# Mutations in a minibinder against a Bacteroidales HU protein

The target was an HU family DNA-binding protein from Bacteroidales.

Target sequence: MNKTEFTKKLASRLSVSVKEAQQFMNVYQEMLGEVILDEGNMVCQGFGTFSLWQQTERMGRNPKTGTEVLISARNSIKFKPGKELLDFLNREKK

Starting minibinder sequence: SNEELEEAKSSFRVYVMALRDFKDQLVSTAAGQSEEAKARARRIFNLVVRKLRERAKATGMAEEFDREAKALREELEAGLNQ

Structure prediction before any mutation:
């Protein structure tokens, strides 16, 4: 299931247009990224915690030429699932 | 145009929905916690308001957004002080 298919299901459950659900997902994703960048994490109670992960600069190698390549420092995200999400995933009957 | 007005209203509803959800999450996390946790919740709320207001302003809905944001801030404070 990709983002588009998921968003259509969300729109149906919320009784909103697909366009409105798509816009909500995009706005929420952007805001979440801005909060993580400015505050270091965002705690979504029950769902999980999104944390900033700063990856350090390192040397790699171009697989086609064998030459050394500097891999720049970059930001990423770590996700730690919350209790309610984990309980749902491990419920009886699956 | 009519199309631009409809798009502005649709976008405005989305901005308010997003702010309300962030407010609910912040209350859920910070209510009953330290004053430091509550202060952080307020900083995050203010950040989200500033960013969403820029979007509402771009489509001519800044005043309407400010009214909704004020109401949601009052809800945030009420939730944090339980």
């Amino acid at each position: 299931m990709n983002k588009t298919e998921f968003t259509k299901k969300l729109a149906s459950r919320l009784s909103v247009s697909v366009k409105e659900a798509q816009q909500f997902m995009n706005v929420y994703q952007e805001m979440l990224g801005e909060v993580i960048l400015d505050e270091g994490n965002m705690v979504c109670q029950g769902f999980g915690t999104f944390s900033l992960w700063q990856q350090t600069e390192r040397m790699g190698r171009n697989p086609k030429t064998g030459t050394e390549v500097l891999i720049s420092a970059r930001n990423s995200i770590k996700f730690k699932p919350g209790k309610e999400l984990l309980d749902f995933l491990n419920r009886e009957k699956k | 145009s009519n199309e631009e007005l409809e798009e502005a209203k649709s976008s405005f509803r989305v901005y308010v929905m997003a702010l309300r959800d962030f407010k609910d999450q912040l209350v859920s996390t910070a209510a009953g916690q330290s004053e430091e946790a509550k202060a952080r919740a307020r900083r995050i709320f203010n950040l989200v308001v500033r960013k969403l207001r820029e979007r509402a302003k771009a489509t001519g809905m800044a005043e309407e957004f400010d009214r909704e944001a004020k109401a949601l801030r009052e809800e945030l404070e009420a939730g944090l002080n339980q």

All structures and binding effects described here were inferred by computation, not observed in an experiment.

## Trial 1: D21L

D21L, in the binder's first helix, gave a large predicted gain over the starting design. The aspartate had hydrogen-bonded to target Y28 and rested against it. Leucine gave up that bond but touched both F24 and Y28, and these aromatic rings probably suited a hydrocarbon neighbour better than a charge that is costly to shield from water. This variant became the current lead.

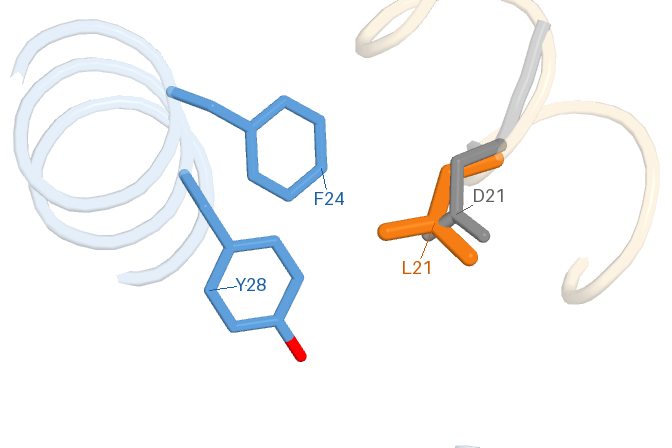
D21L beside target F24 and Y28, with the old side chain in gray, the new one in orange and target residues in blue. Each close-up shows one of several predicted models, with close polar atoms joined by dashes; the text follows the consensus of the predictions, so the two can differ.

## Trial 2: V14H

The helix 1 mutation V14H came out far behind the current lead in the prediction. Valine had sat against target E20, Q23 and F24, whereas the histidine variant could not be placed reliably on the target. A larger, more polar ring may have been hard to accommodate there.

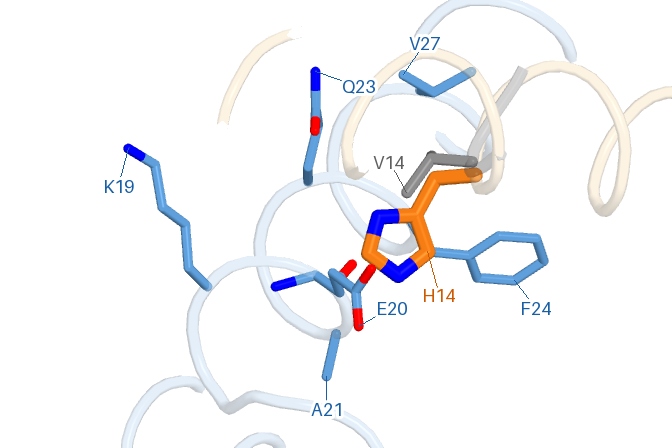
V14H laid onto the earlier design's pose, with target K19, E20, A21, Q23, F24 and V27.

## Trial 3: R13Q and F22Y

Made together in helix 1, R13Q and F22Y were strongly disfavored by the calculation. Binder R13 had formed a salt bridge with target E20, and binder F22 had nestled against target Y28, M31 and M42. The variant had no dependable binding geometry. Either losing the charge pair or pushing a hydroxyl into a hydrophobic patch could have been responsible.

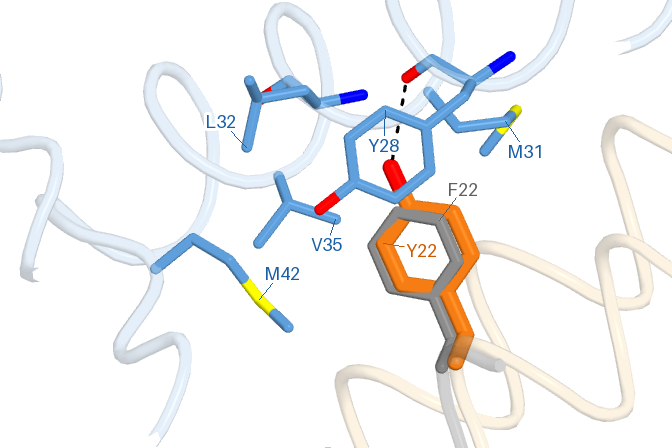
F22Y among target Y28, M31, L32, V35 and M42.

## Trial 4: R40K and L47F

In helix 2, the combination of R40K and L47F underperformed the current lead in silico. Binder R40 had hydrogen-bonded to the backbone of target E39 and N41, with a salt bridge to E39 and a further hydrogen bond to N41. Lysine kept only packing against E39 and a hydrogen bond to N41, while phenylalanine touched the same target residues as leucine: E34, V35 and D38. The thinner polar network was a plausible cost, although this trial could not separate the mutations.

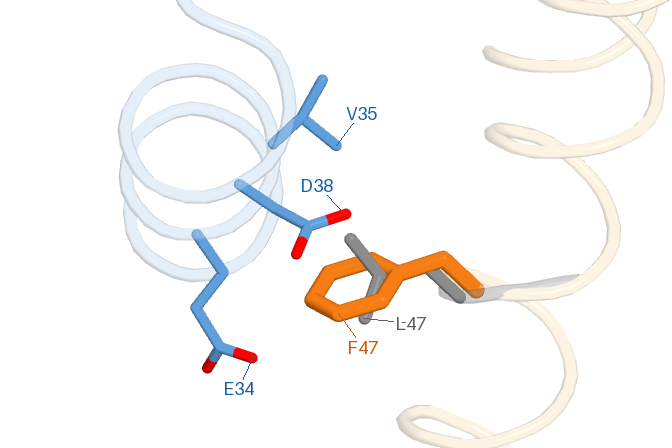
L47F next to target E34, V35 and D38.

## Trial 5: S28D

With S28D in helix 1, the prediction was essentially unchanged. Serine and aspartate both lay against target Q45, and elsewhere binder L47 lost contact with target E34. The site seemed to tolerate a negative charge without profiting from it, and the mutation was not kept.

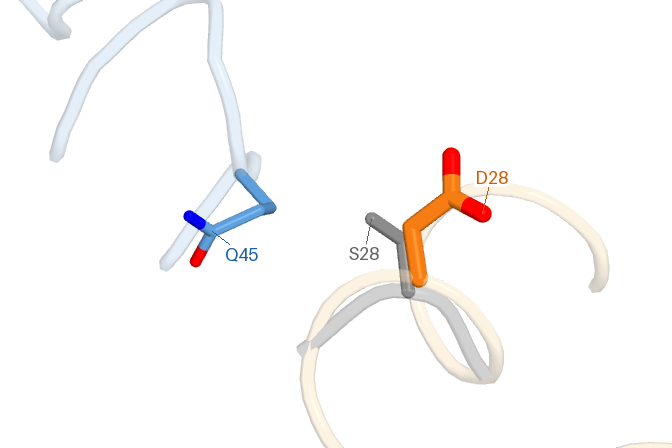
S28D alongside target Q45.

## Trial 6: S28A and R55K

Pairing S28A in helix 1 with R55K in helix 2 put the design ahead in the prediction. Alanine still touched target Q45, and lysine preserved the salt bridge to target E30, so the contacts offered no explanation. Alanine's greater preference for helices may have helped, but neither mutation could be credited alone. Both joined D21L in the current lead.

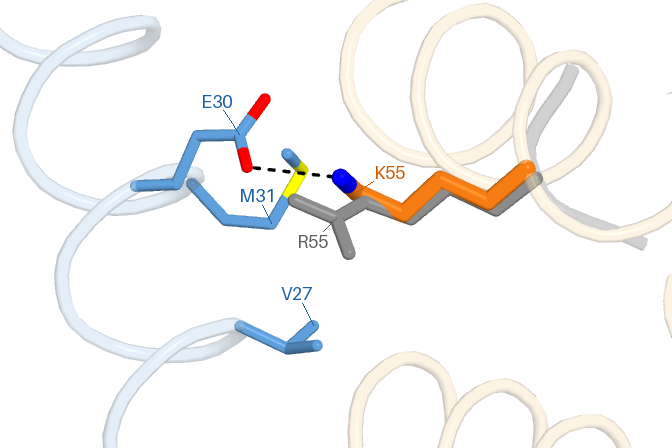
R55K near target V27, E30 and M31.

## Trial 7: I44L

I44L, in helix 2, produced a large predicted loss. Isoleucine had packed against target V35 and E39, and with leucine no convincing complex emerged. The two residues are equal in size and similarly hydrophobic, which suggested that shape mattered: isoleucine branches closer to the backbone and fills space differently.

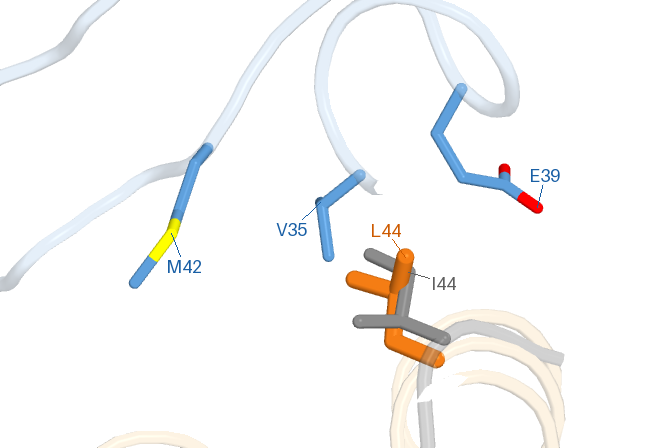
I44L with target V35, E39 and M42.

## Trial 8: V14M

The calculation disfavored V14M in helix 1. Methionine reached target E20, Q23 and F24, just as valine had, so no lost contact accounted for the result. Its longer, more flexible side chain may have been costlier to hold in place, and it gained no new partner in return.

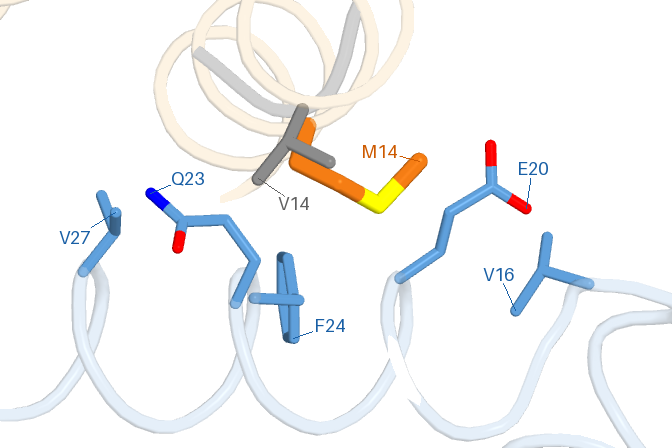
V14M amid target V16, E20, Q23, F24 and V27.

## Trial 9: S11D

S11D, in helix 1, came out about level with the current lead in the prediction. Serine's hydrogen bond to target Q23 disappeared, leaving aspartate only grazing that residue. Meanwhile binder V14 gained contact with target V27, and binder A18 lost contact with target F24. The hydrogen bond appeared dispensable, though the current lead kept its serine.

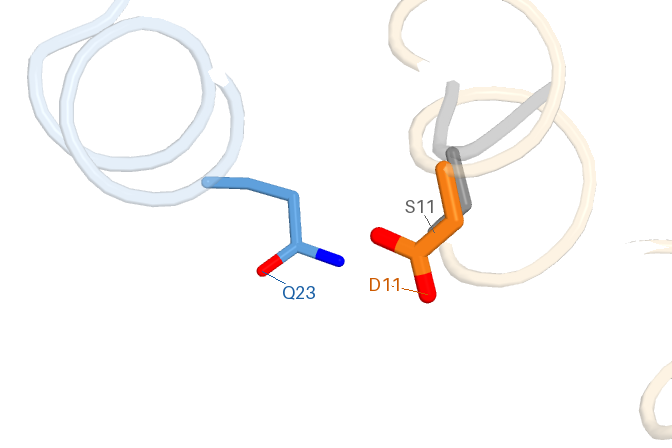
S11D beside target Q23.

## Trial 10: A18V

A18V, in the middle of helix 1, was favored by the calculation. Alanine had reached only target F24, whereas valine touched F24, V27 and M31. Nearby, binder V14 picked up target V27 and binder L21 lost target F24. The added methyl groups probably filled spare room over this hydrophobic face of the target helix, and A18V was carried into the current lead.

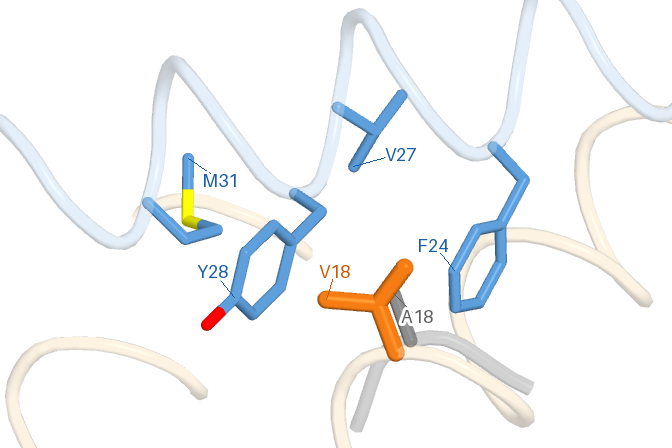
A18V facing target F24, V27, Y28 and M31.

## Trial 11: V14N and R40H

A variant carrying V14N in helix 1 and R40H in helix 2 underperformed by a wide margin in silico. Valine had covered target Q23, F24 and V27. Asparagine stayed against F24 and hydrogen-bonded to Q23 and the E20 backbone, but no longer reached V27. Histidine touched and hydrogen-bonded to target E39, without arginine's salt bridge or its bonds to N41. The new hydrogen bonds apparently did not repay what was lost, although each mutation's share remained unknown.

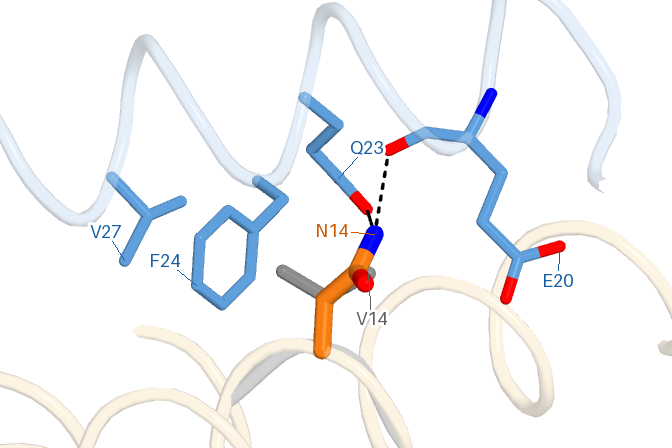
V14N with target E20, Q23, F24 and V27.

## Trial 12: F22R

In helix 1, F22R led to a large predicted loss. The phenylalanine ring had lain against target Y28, M31 and M42, and the arginine variant had no trustworthy placement on the target. A charged group was probably a poor match for this largely nonpolar patch.

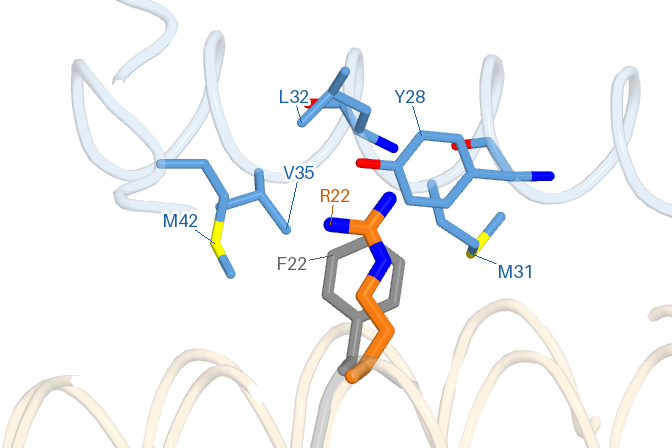
F22R laid onto the earlier design's pose, with target Y28, M31, L32, V35 and M42.

## Trial 13: L47F

Made alone, the helix 2 mutation L47F came out behind the current lead in the prediction. Phenylalanine retained leucine's contacts with target E34, V35 and D38, but other binder residues changed partners: L26 gained target M42, I44 lost it, and R40 stopped packing against target E39. The bulkier ring may have altered how helix 2 sat on the target.

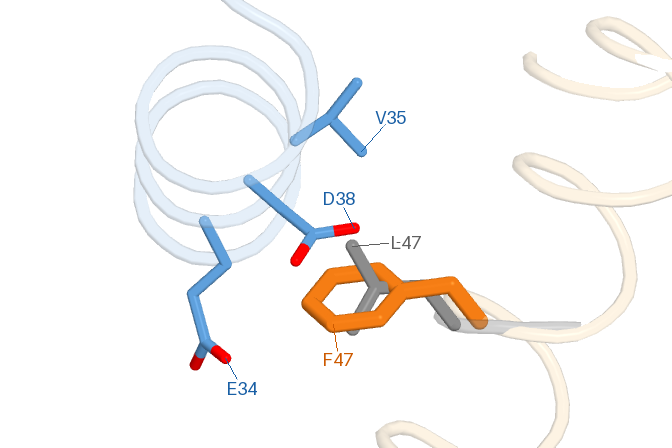
L47F alongside target E34, V35 and D38.

## Trial 14: F22D

The helix 1 mutation F22D was heavily disfavored by the calculation. Without the ring that had met target Y28, M31 and M42, the arrangement of the complex was again uncertain. Since both charges fared poorly here, the likely problem was the loss of a well-fitting hydrophobic group, whatever the sign of its replacement.

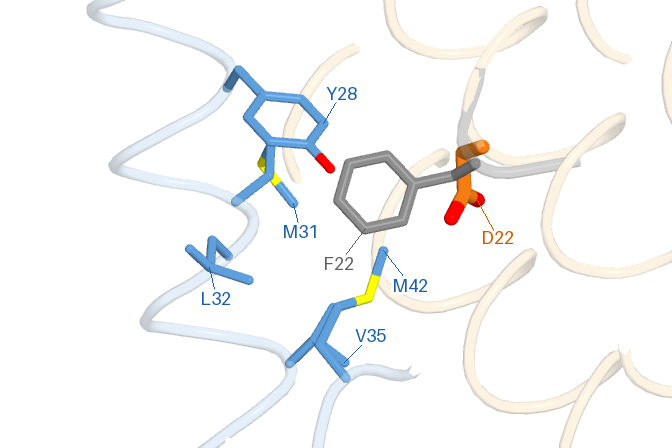
F22D among target Y28, M31, L32, V35 and M42.

## Trial 15: V48A and K55L

Together, V48A and K55L in helix 2 brought a predicted loss. Valine had rested on target M31, which alanine scarcely reached, and leucine exchanged lysine's salt bridge to target E30 for contact with V27. Binder Y15 gained a hydrogen bond to target Q23, while binder V14 and I44 lost target V27 and M42, respectively. Looser packing, the missing charge pair or both could have contributed.

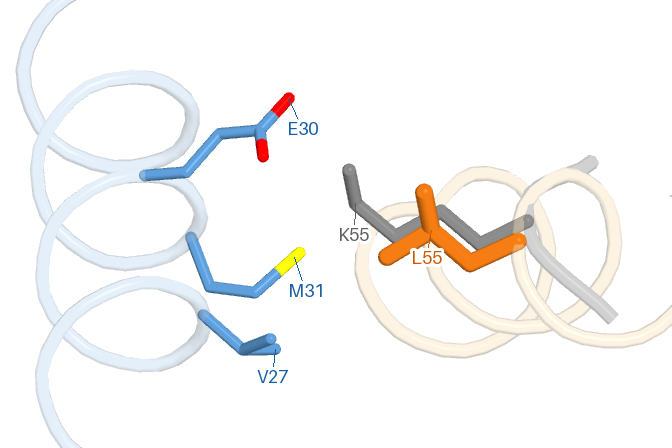
K55L near target V27, E30 and M31.

## Trial 16: R43P

R43P, within helix 2, underperformed the current lead in silico. Arginine had formed a salt bridge with target E39, which proline only brushed. Binder R40 also lost its packing and salt bridge with E39, along with its hydrogen bond to the backbone of target N41. Proline lacks the amide hydrogen that a helix relies on, so a local distortion may have spread the damage to the preceding turn.

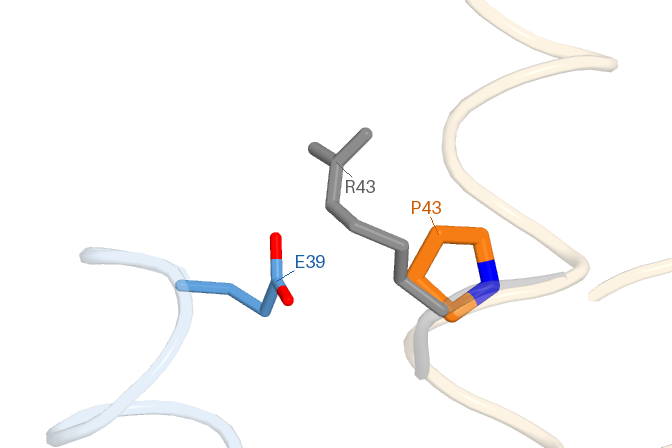
R43P next to target E39.

## The final design and what this target wants

The best design was the current lead from trial 10. It carried A18V, D21L, S28A and R55K, and came out far ahead of the start in the prediction, with a confidently modelled interface.

Final sequence: SNEELEEAKSSFRVYVMVLRLFKDQLVATAAGQSEEAKARARRIFNLVVRKLREKAKATGMAEEFDREAKALREELEAGLNQ

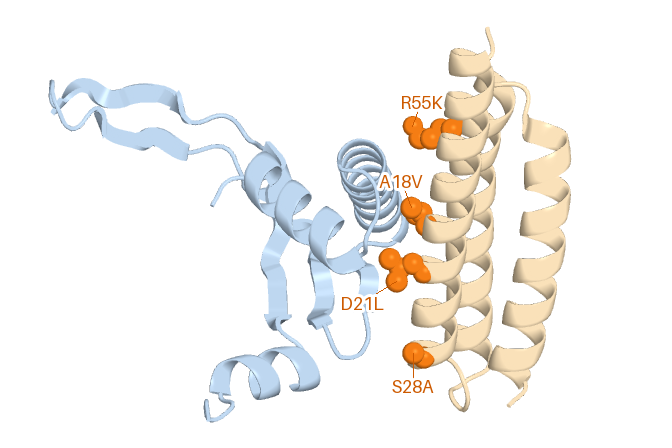
The whole final complex, with the target in pale blue, the binder in pale orange and the side chains that differ from the start as orange spheres.

The predictions favored a hydrophobic stripe on binder helix 1 over target F24, V27, Y28, M31 and M42. Leucine at binder position 21 gave the largest predicted gain, and valine at 18 added to it. Position 14 did best with a compact, nonpolar valine, and position 22 with phenylalanine. At the ends of the stripe, positions 11 and 28 tolerated aspartate. Binder Q25 and T29 hydrogen-bonded to the target backbone at Q45 and V43, but were never varied.

On helix 2, the calculation preferred isoleucine at 44 and leucine at 47, both against target V35. The best design also kept arginines at 40 and 43 around target E39, valine at 48 against target M31, and a positive charge at 55 opposite target E30. The evidence for positions 40, 48 and 55 came only from paired mutations.

The predictions argued against charges at binder position 22, aspartate at 21, longer or more polar side chains at 14, a swap to leucine at 44, phenylalanine at 47 and proline at 43. Overall, they favored nonpolar side chains closely matched in size and shape to each site, bordered by basic residues that could reach the target's glutamates.